The target is a MIP18 family-like domain-containing protein from the TACK group of archaea, and the sequence shown may be just one domain of it.

Target sequence: MPNFRCVGVGVNREEIKRKVIEALKEVYDPEIPVDVYNLGLVYDINVDDEGNVKVVLGATAPGCPVAYMIVAQAEEAIRRKVPEAKNVQVELDLYRPWDPRRITKEGREKLKALYGYDIVEEMIKRMGLDSDNQQGA

Its site combines loop residues, including Glu31 to Pro33 and Tyr117, with helical ones, including Leu114, Tyr115, Ile119, Met123 and Arg126. The binder is a nanobody, numbered sequentially along its chain rather than by an antibody scheme.

Starting binder: QVQLVESGGGLVQVGGSLRLSCVVSGSDFSLGEMGWYRQAPGKRREMVADIIFSVLPDYAGSVKGRFTISRDNAKKTSYLQMNNVKPEDTGVYYCRLVQRDDYWGQGTQVTVSS

Co-folded model of the target and the binder:
Amino acid sequence: MPNFRCVGVGVNREEIKRKVIEALKEVYDPEIPVDVYNLGLVYDINVDDEGNVKVVLGATAPGCPVAYMIVAQAEEAIRRKVPEAKNVQVELDLYRPWDPRRITKEGREKLKALYGYDIVEEMIKRMGLDSDNQQGA
Amino acid sequence: QVQLVESGGGLVQVGGSLRLSCVVSGSDFSLGEMGWYRQAPGKRREMVADIIFSVLPDYAGSVKGRFTISRDNAKKTSYLQMNNVKPEDTGVYYCRLVQRDDYWGQGTQVTVSS
């Protein structure tokens, strides 16, 4: 049996994942002027050995009908920028609430530049008060 | 030039409901932090409700559970839904926008009567 080792033969999952991330950076939240990747709405990106792509997106406001438009935009962007992807499926996860701590450094810097203050820090402070158990009085 | 225009104020009976609106004009990008403040005669202006984008609302303890802040980004409008109003809710209600600068509306009077 010949010992052929063909590095790079077949699907390059890391390169597909990198292109998927770049595609998701074209998809903006309808309310917060940052792409869904830098906003921390991409909960999972899975690329299998066949080149099938599955993405799980959150939403900043669960129950908003616009969230399904973002799913469609993400699927279209991925199909356009990653033509080697075999199947593309984008799912919406409405059970895990969005946490502004997931906003990337790039996302935070973009928002600070636009609004003139660290609006993400204000969101994190407010989320911390709501999500933390108030210890004592 | 950014302008905030409140509407929806008026007379409301104790236990009643009222909805205030604030329309923002002159901004070229998505509105960030918006709030509602109120001032009764002889008192300081106090925060009533505040929201960052359409998420993470915050309320004064005196209105929590009775008032709801929301917004419609397509209309660049913030809302304050006032339910189960009390006499202490009487005052001038001001809309606030934090958008590089701090912007305020002209105010709208809310009067709670028995």

All structures and binding changes here are computed predictions, not laboratory measurements. Each mutant is built on the best design so far, called the template, and compared with it. Edits always refer to the binder.

We begin in CDR1 with p.Phe29Ser + p.Glu33Pro. Phe29 rests on target Leu114 and Tyr115, while Glu33 hydrogen-bonds to target Tyr117 and forms a salt bridge with Arg126. This mutant's predicted engagement with the target fades. Ser29 finds no lasting partner, and Pro33 lies against target Tyr115 and Ile119 but cannot supply the polar bonds. Either loss could be responsible.

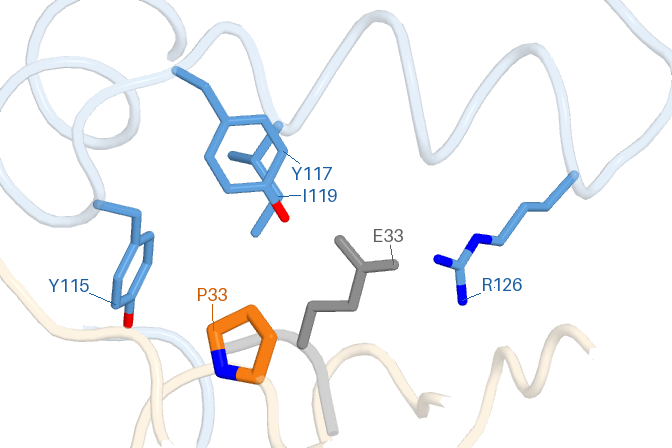
The p.Glu33Pro edit near target Tyr115, Tyr117, Ile119 and Arg126, with the old side chain gray, the new one orange and target residues blue. In every panel, a dashed line is a polar contact in that particular model; the description keeps to bonds found in a majority of the models.

Next comes p.Glu33Val + p.Asp50Glu + p.Ser54Asn. Glu33 and Asp50 both pair with target Arg126, and Ser54 hydrogen-bonds to target Glu31. In the model, the combination appears to impair binding severely. No reliable pose emerges, so we can only suspect the disturbance of both acids around the arginine.

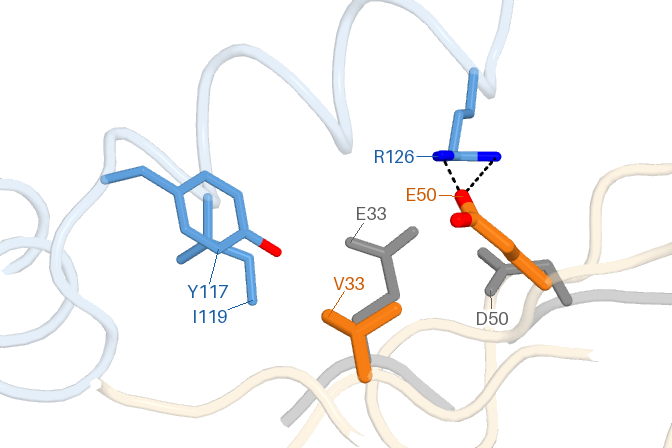
The p.Glu33Val and p.Asp50Glu edits near target Tyr117, Ile119 and Arg126.

In CDR3, take p.Gln99Ser + p.Arg100Gly. Gln99 leans on target Tyr115, while Arg100 packs against target Leu114 and Tyr115 and hydrogen-bonds to the backbone from Ala113 to Tyr115. For this mutant, predicted binding deteriorates. Ser99 only grazes the target, Gly100 keeps just the backbone bond to target Tyr115, and binder Phe29 loses its packing. Shrinking both side chains probably leaves this patch poorly covered.

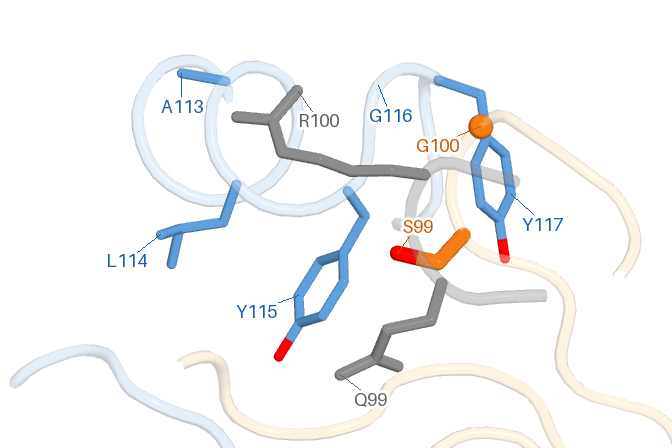
The p.Gln99Ser and p.Arg100Gly edits beside target Ala113 to Tyr117.

The mutant p.Ile51Leu + p.Arg100Pro alters an isoleucine that just brushes target Arg126, along with the same CDR3 arginine. The modelled interaction is greatly weakened, and the binder cannot be placed with confidence. Proline lacks an amide hydrogen and restricts the main chain, so it may disrupt the backbone bond to target Tyr115.

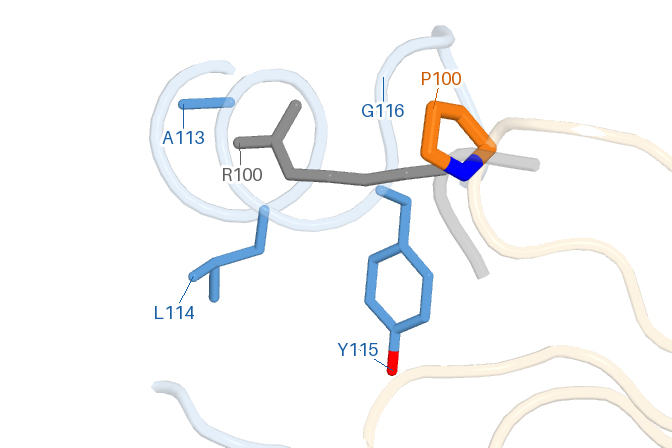
The p.Arg100Pro edit beside target Ala113 to Gly116.

Consider p.Ser30Pro + p.Val98Arg + p.Gln99Phe. Ser30 touches target Pro33 and hydrogen-bonds to Glu31 and Tyr115; Val98 and Gln99 rest on target Tyr117 and Tyr115, respectively. Binding is expected to increase relative to the template. Pro30 retains the contacts with target Pro33 and Tyr115, Arg98 stays on Tyr117, and Phe99 covers both Leu114 and Tyr115 as binder Phe29 withdraws. Framework Asn73 gains a hydrogen bond to target Glu31. An aromatic ring on a hydrophobic patch and a stiffer CDR1 are both plausible explanations. All three edits enter the template.

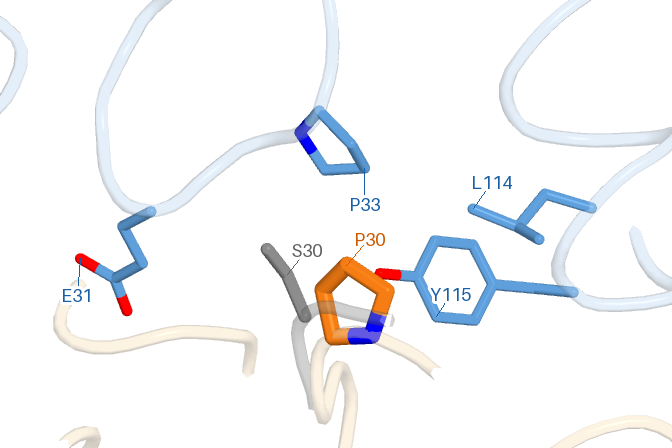
The p.Ser30Pro edit near target Glu31, Pro33, Leu114 and Tyr115.

In p.Ile52Leu + p.Phe99Tyr, the isoleucine being replaced sits against target Ile119, Glu122, Met123 and Arg126, and the phenylalanine against Leu114 and Tyr115. Predicted engagement declines. Both replacements keep those partners, and Tyr99 even adds a hydrogen bond to the backbone of target Leu114. Binder Asp58 and Asn73 lose some packing, but the contacts offer no clear explanation.

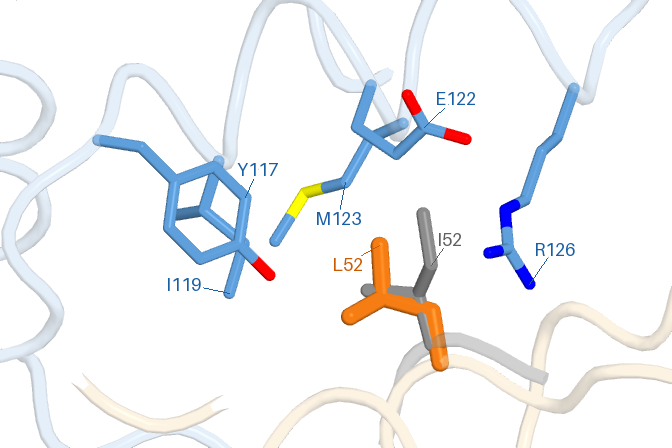
The p.Ile52Leu edit among target Tyr117, Ile119, Glu122, Met123 and Arg126.

Now take p.Leu56Met + p.Arg100Ser. Leu56 lies on target Met123, Arg126 and Met127, and Arg100 bonds to the target backbone at Leu114 and Tyr115. These edits appear to have little effect on predicted binding, and the template stays. Met56 trades target Met127 for Pro100, while Ser100 keeps the backbone bond to target Tyr115 and touches Gly116. The binder's arginine thus seems dispensable in this setting.

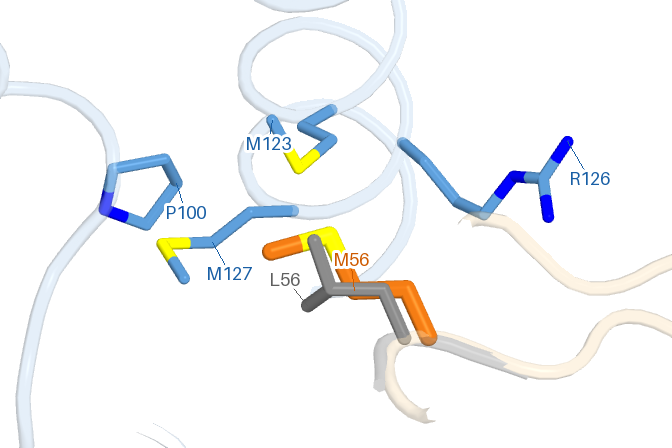
The p.Leu56Met edit near target Pro100, Met123, Arg126 and Met127.

With p.Ile52Val + p.Phe99Pro, we return to the isoleucine on the target's Ile119 to Arg126 helix and the ring on its Leu114 and Tyr115. Predicted binding deteriorates sharply. Val52 no longer reaches target Glu122, Pro99 keeps only Tyr115, and binder Glu33 now sits close to target Glu122. Reduced packing and repulsion between the acids may both contribute.

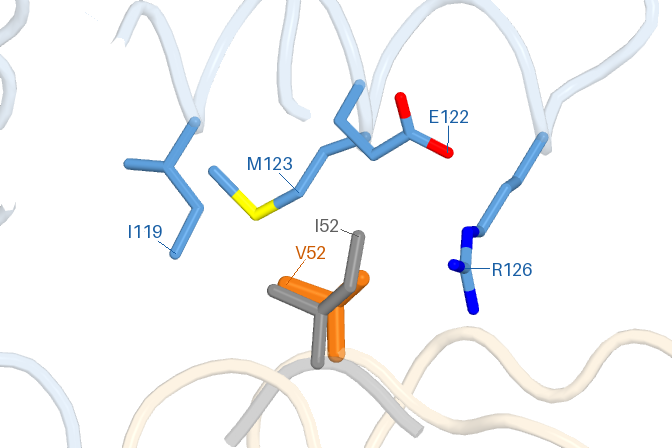
The p.Ile52Val edit against target Ile119, Glu122, Met123 and Arg126.

The mutant p.Asp50Asn + p.Phe53Leu changes a salt-bridge partner of target Arg126 and a ring nestled among target Glu31, Ile32, Pro33, Tyr115, Ile119 and Met123. The computed interaction is much weakened. Neutral Asn50 hardly meets the arginine, and Leu53 reaches only target Ile32, Tyr115 and Ile119. Binder Ser54 and Leu56 also lose backbone hydrogen bonds, suggesting that CDR2 sits less snugly without the charge and the ring.

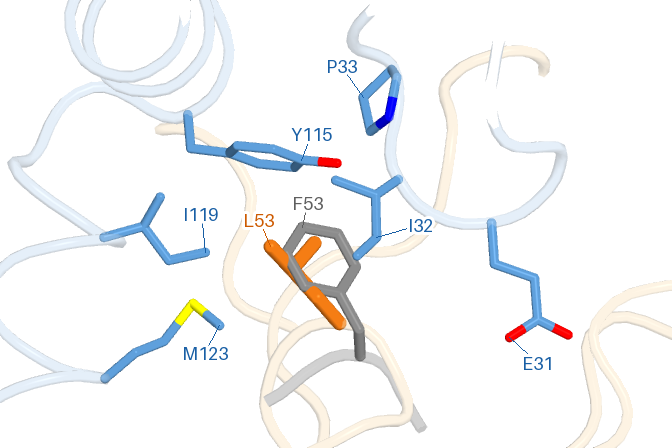
The p.Phe53Leu edit among target Glu31, Ile32, Pro33, Tyr115, Ile119 and Met123.

Next is p.Leu31Met + p.Leu56Met + p.Arg98Tyr. Leu31 skims target Tyr115, Leu56 lies on target Met123, Arg126 and Met127, and Arg98 rests on target Tyr117. Binding is expected to stay about level with the template, which is retained. Each replacement keeps its partners and Met56 adds target Pro100, although binder Arg100 loses its backbone bond to target Tyr115. These positions seem to allow some variety.

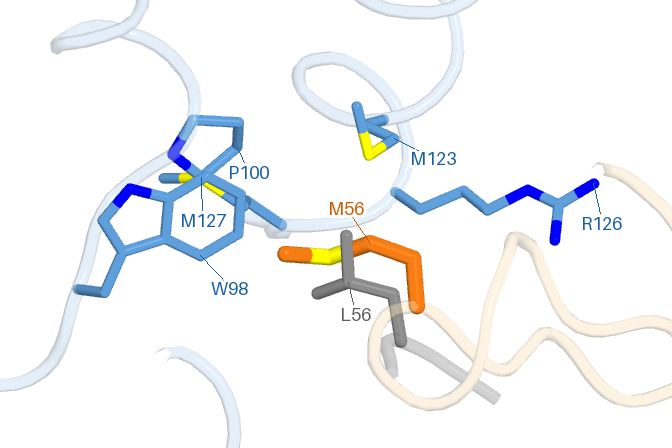
The p.Leu56Met edit near target Trp98, Pro100, Met123, Arg126 and Met127.

In p.Leu56Val + p.Asp101Gly, that same leucine, which also makes a backbone hydrogen bond to target Arg126, changes along with an aspartate that has no regular target partner. Predicted engagement intensifies. Val56 keeps the packing without the hydrogen bond, and Gly101 makes no lasting contact. The contacts do not explain the gain, which might reflect loop conformation. Both edits are carried forward.

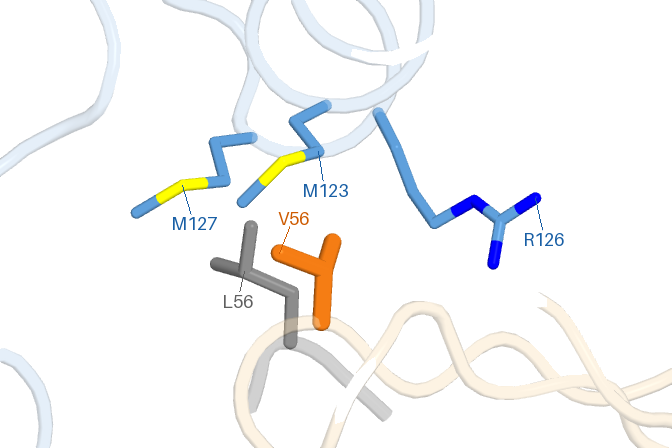
The p.Leu56Val edit beside target Met123, Arg126 and Met127.

Consider p.Asp28Lys + p.Ile51Asp + p.Ser54Asn. Asp28 has no stable contact, Ile51 grazes target Arg126, and Ser54 hydrogen-bonds to target Glu31. The edits appear to leave modelled binding much as it was, and none is kept. Lys28 and Asp51 remain peripheral, while Asn54 and Asn73 fail to hydrogen-bond to target Glu31. Those bonds may be expendable, or another edit may compensate.

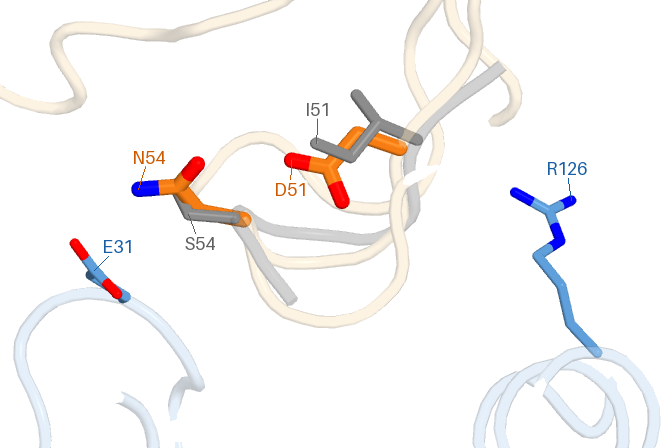
The p.Ser54Asn and p.Ile51Asp edits with target Glu31 and Arg126.

The mutant p.Glu33Asp + p.Phe53Gln + p.Phe99Leu alters the acid linking target Tyr117 and Arg126, plus the two rings that meet target Tyr115. Predicted binding deteriorates greatly. With no trustworthy pose, the cause is uncertain, but polar glutamine seems a poor match for the largely hydrophobic surroundings of binder position 53.

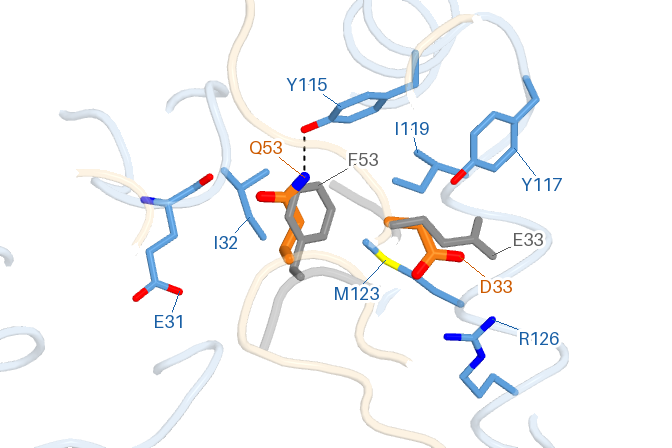
The p.Phe53Gln and p.Glu33Asp edits near target Glu31, Ile32, Tyr115, Tyr117, Ile119, Met123 and Arg126.

Take p.Ser54Asn + p.Phe99Ser + p.Arg100Gly, where the serine bonds to target Glu31 and the CDR3 pair engages target Leu114 and Tyr115. The modelled interaction is weakened. Asn54 drifts out of contact, Ser99 touches only target Tyr115, and Gly100 retains just its backbone bond. Binder Phe29 returns to the patch, apparently without making up the loss. Since Asn54 was tolerated earlier, the trimmed CDR3 is the likelier cause.

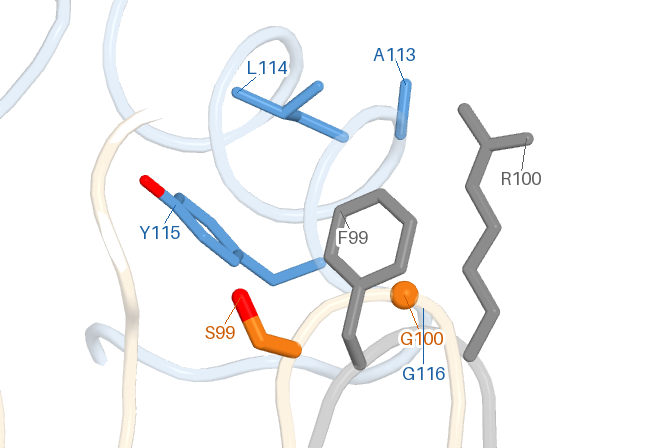
The p.Phe99Ser and p.Arg100Gly edits beside target Ala113 to Gly116.

In p.Asp28Lys + p.Pro57Ile, neither original residue holds a steady contact with the target. Binding is expected to rise above that of the template. The replacements also stay clear, but binder Asp58 gains a salt bridge with target Arg126, even as binder Arg98 comes near that like charge. Removing the proline may let its neighbor turn toward the arginine, though Lys28 could contribute too. Both edits join the template.

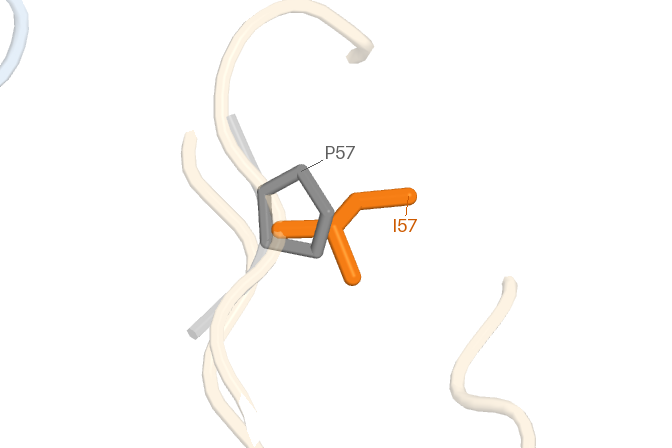
The p.Pro57Ile edit, with no target residue near enough to be drawn.

Now consider p.Glu33Asp + p.Phe99Glu. Glu33 links target Tyr117 and Arg126, and Phe99 covers target Leu114 and Tyr115. Predicted engagement fades steeply. The shorter Asp33 keeps the salt bridge but loses the bond to the tyrosine, while Glu99 scarcely reaches target Tyr115. Reach probably matters at the first position, and a carboxylate likely suits the hydrophobic patch poorly at the second.

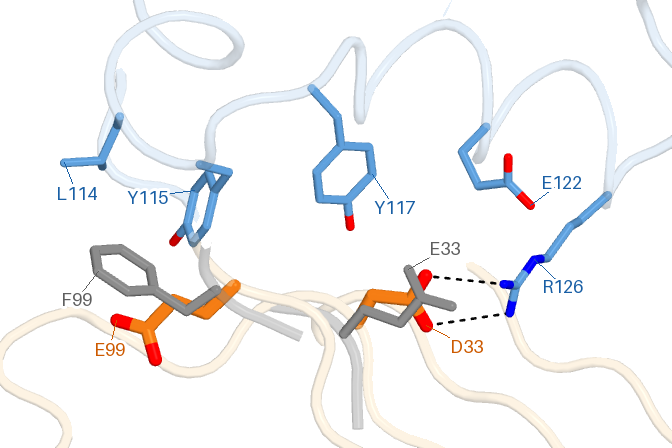
The p.Glu33Asp and p.Phe99Glu edits near target Leu114, Tyr115, Tyr117, Glu122 and Arg126.

In p.Val56Arg + p.Arg98His + p.Arg100Asn, the outgoing residues meet, respectively, target Met123, Arg126 and Met127; Tyr117; and Ala113 to Tyr115. The combination appears to impair predicted binding. Arg56 bonds to the backbone of target Arg126 but leaves Met123, His98 stays on target Tyr117, and Asn100 keeps only the backbone bond to target Tyr115. Replacing hydrophobic packing with a positive charge beside the target's arginine is one plausible cost.

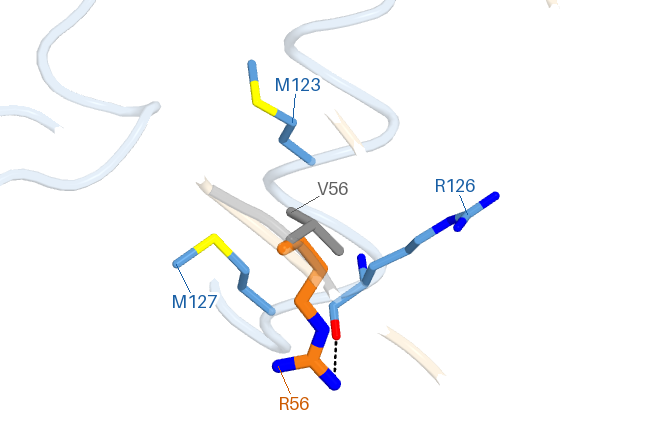
The p.Val56Arg edit beside target Met123, Arg126 and Met127.

Turn to p.Pro30Ile + p.Ile57Pro + p.Arg98Leu. Pro30 meets target Pro33 and Tyr115, Ile57 has no steady partner, and Arg98 lies on target Tyr117. For this mutant, predicted binding drops substantially. Ile30 and Leu98 preserve those contacts, and Pro57 remains out of touch. However, binder Phe53 and Ser54 loosen their hold on target Glu31, and Val55 leaves target Trp98. Moving a proline out of one loop and into another may shift how CDR2 sits.

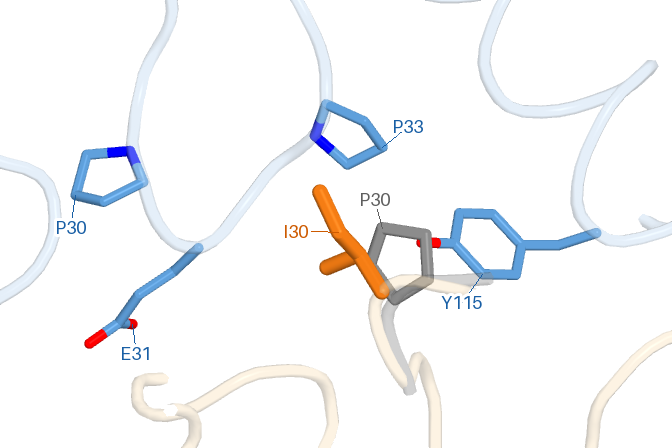
The p.Pro30Ile edit near the target's Pro30, Glu31, Pro33 and Tyr115.

The best design overall carries p.Asp28Lys + p.Ser30Pro + p.Leu56Val + p.Pro57Ile + p.Val98Arg + p.Gln99Phe + p.Asp101Gly. It is predicted to bind far better than the starting nanobody, with a confidently modelled interface.

Final binder: QVQLVESGGGLVQVGGSLRLSCVVSGSKFPLGEMGWYRQAPGKRREMVADIIFSVVIDYAGSVKGRFTISRDNAKKTSYLQMNNVKPEDTGVYYCRLRFRGDYWGQGTQVTVSS

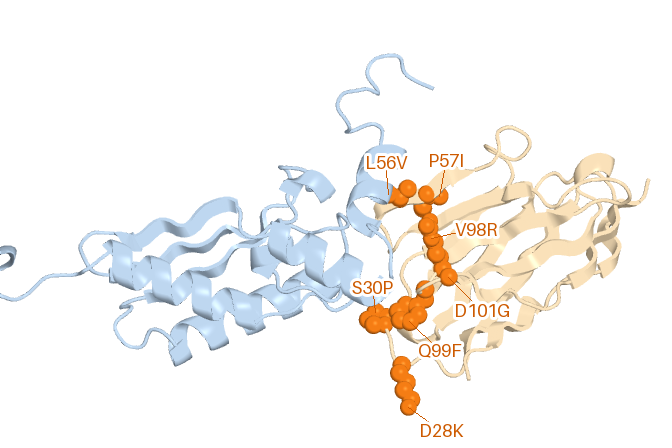
The whole final complex, with the target pale blue, the binder pale orange and the side chains that differ from the start as orange spheres.

What does this target want? Every mutant combines edits, so individual preferences remain inferences. The predictions favor acids around target Arg126, supplied by binder Glu33, Asp50 and Asp58, with glutamate's length at 33 to reach target Tyr117 as well. They favor hydrophobic packing beside these: Phe53 between the target's Glu31 to Pro33 loop and its helices, Ile52 and Val56 along the helix bearing Met123, and Phe99 over Leu114 and Tyr115.

The predictions also favor proline at binder position 30 and isoleucine at 57, perhaps for loop shape. Binder positions 54, 98 and 100 contact the target but each tolerates a substitute in some setting. The changes to avoid are shortening or neutralizing the acids at 33 and 50, replacing the rings at 53 and 99 with smaller or polar side chains, putting arginine at 56, and introducing proline at 99 or 100.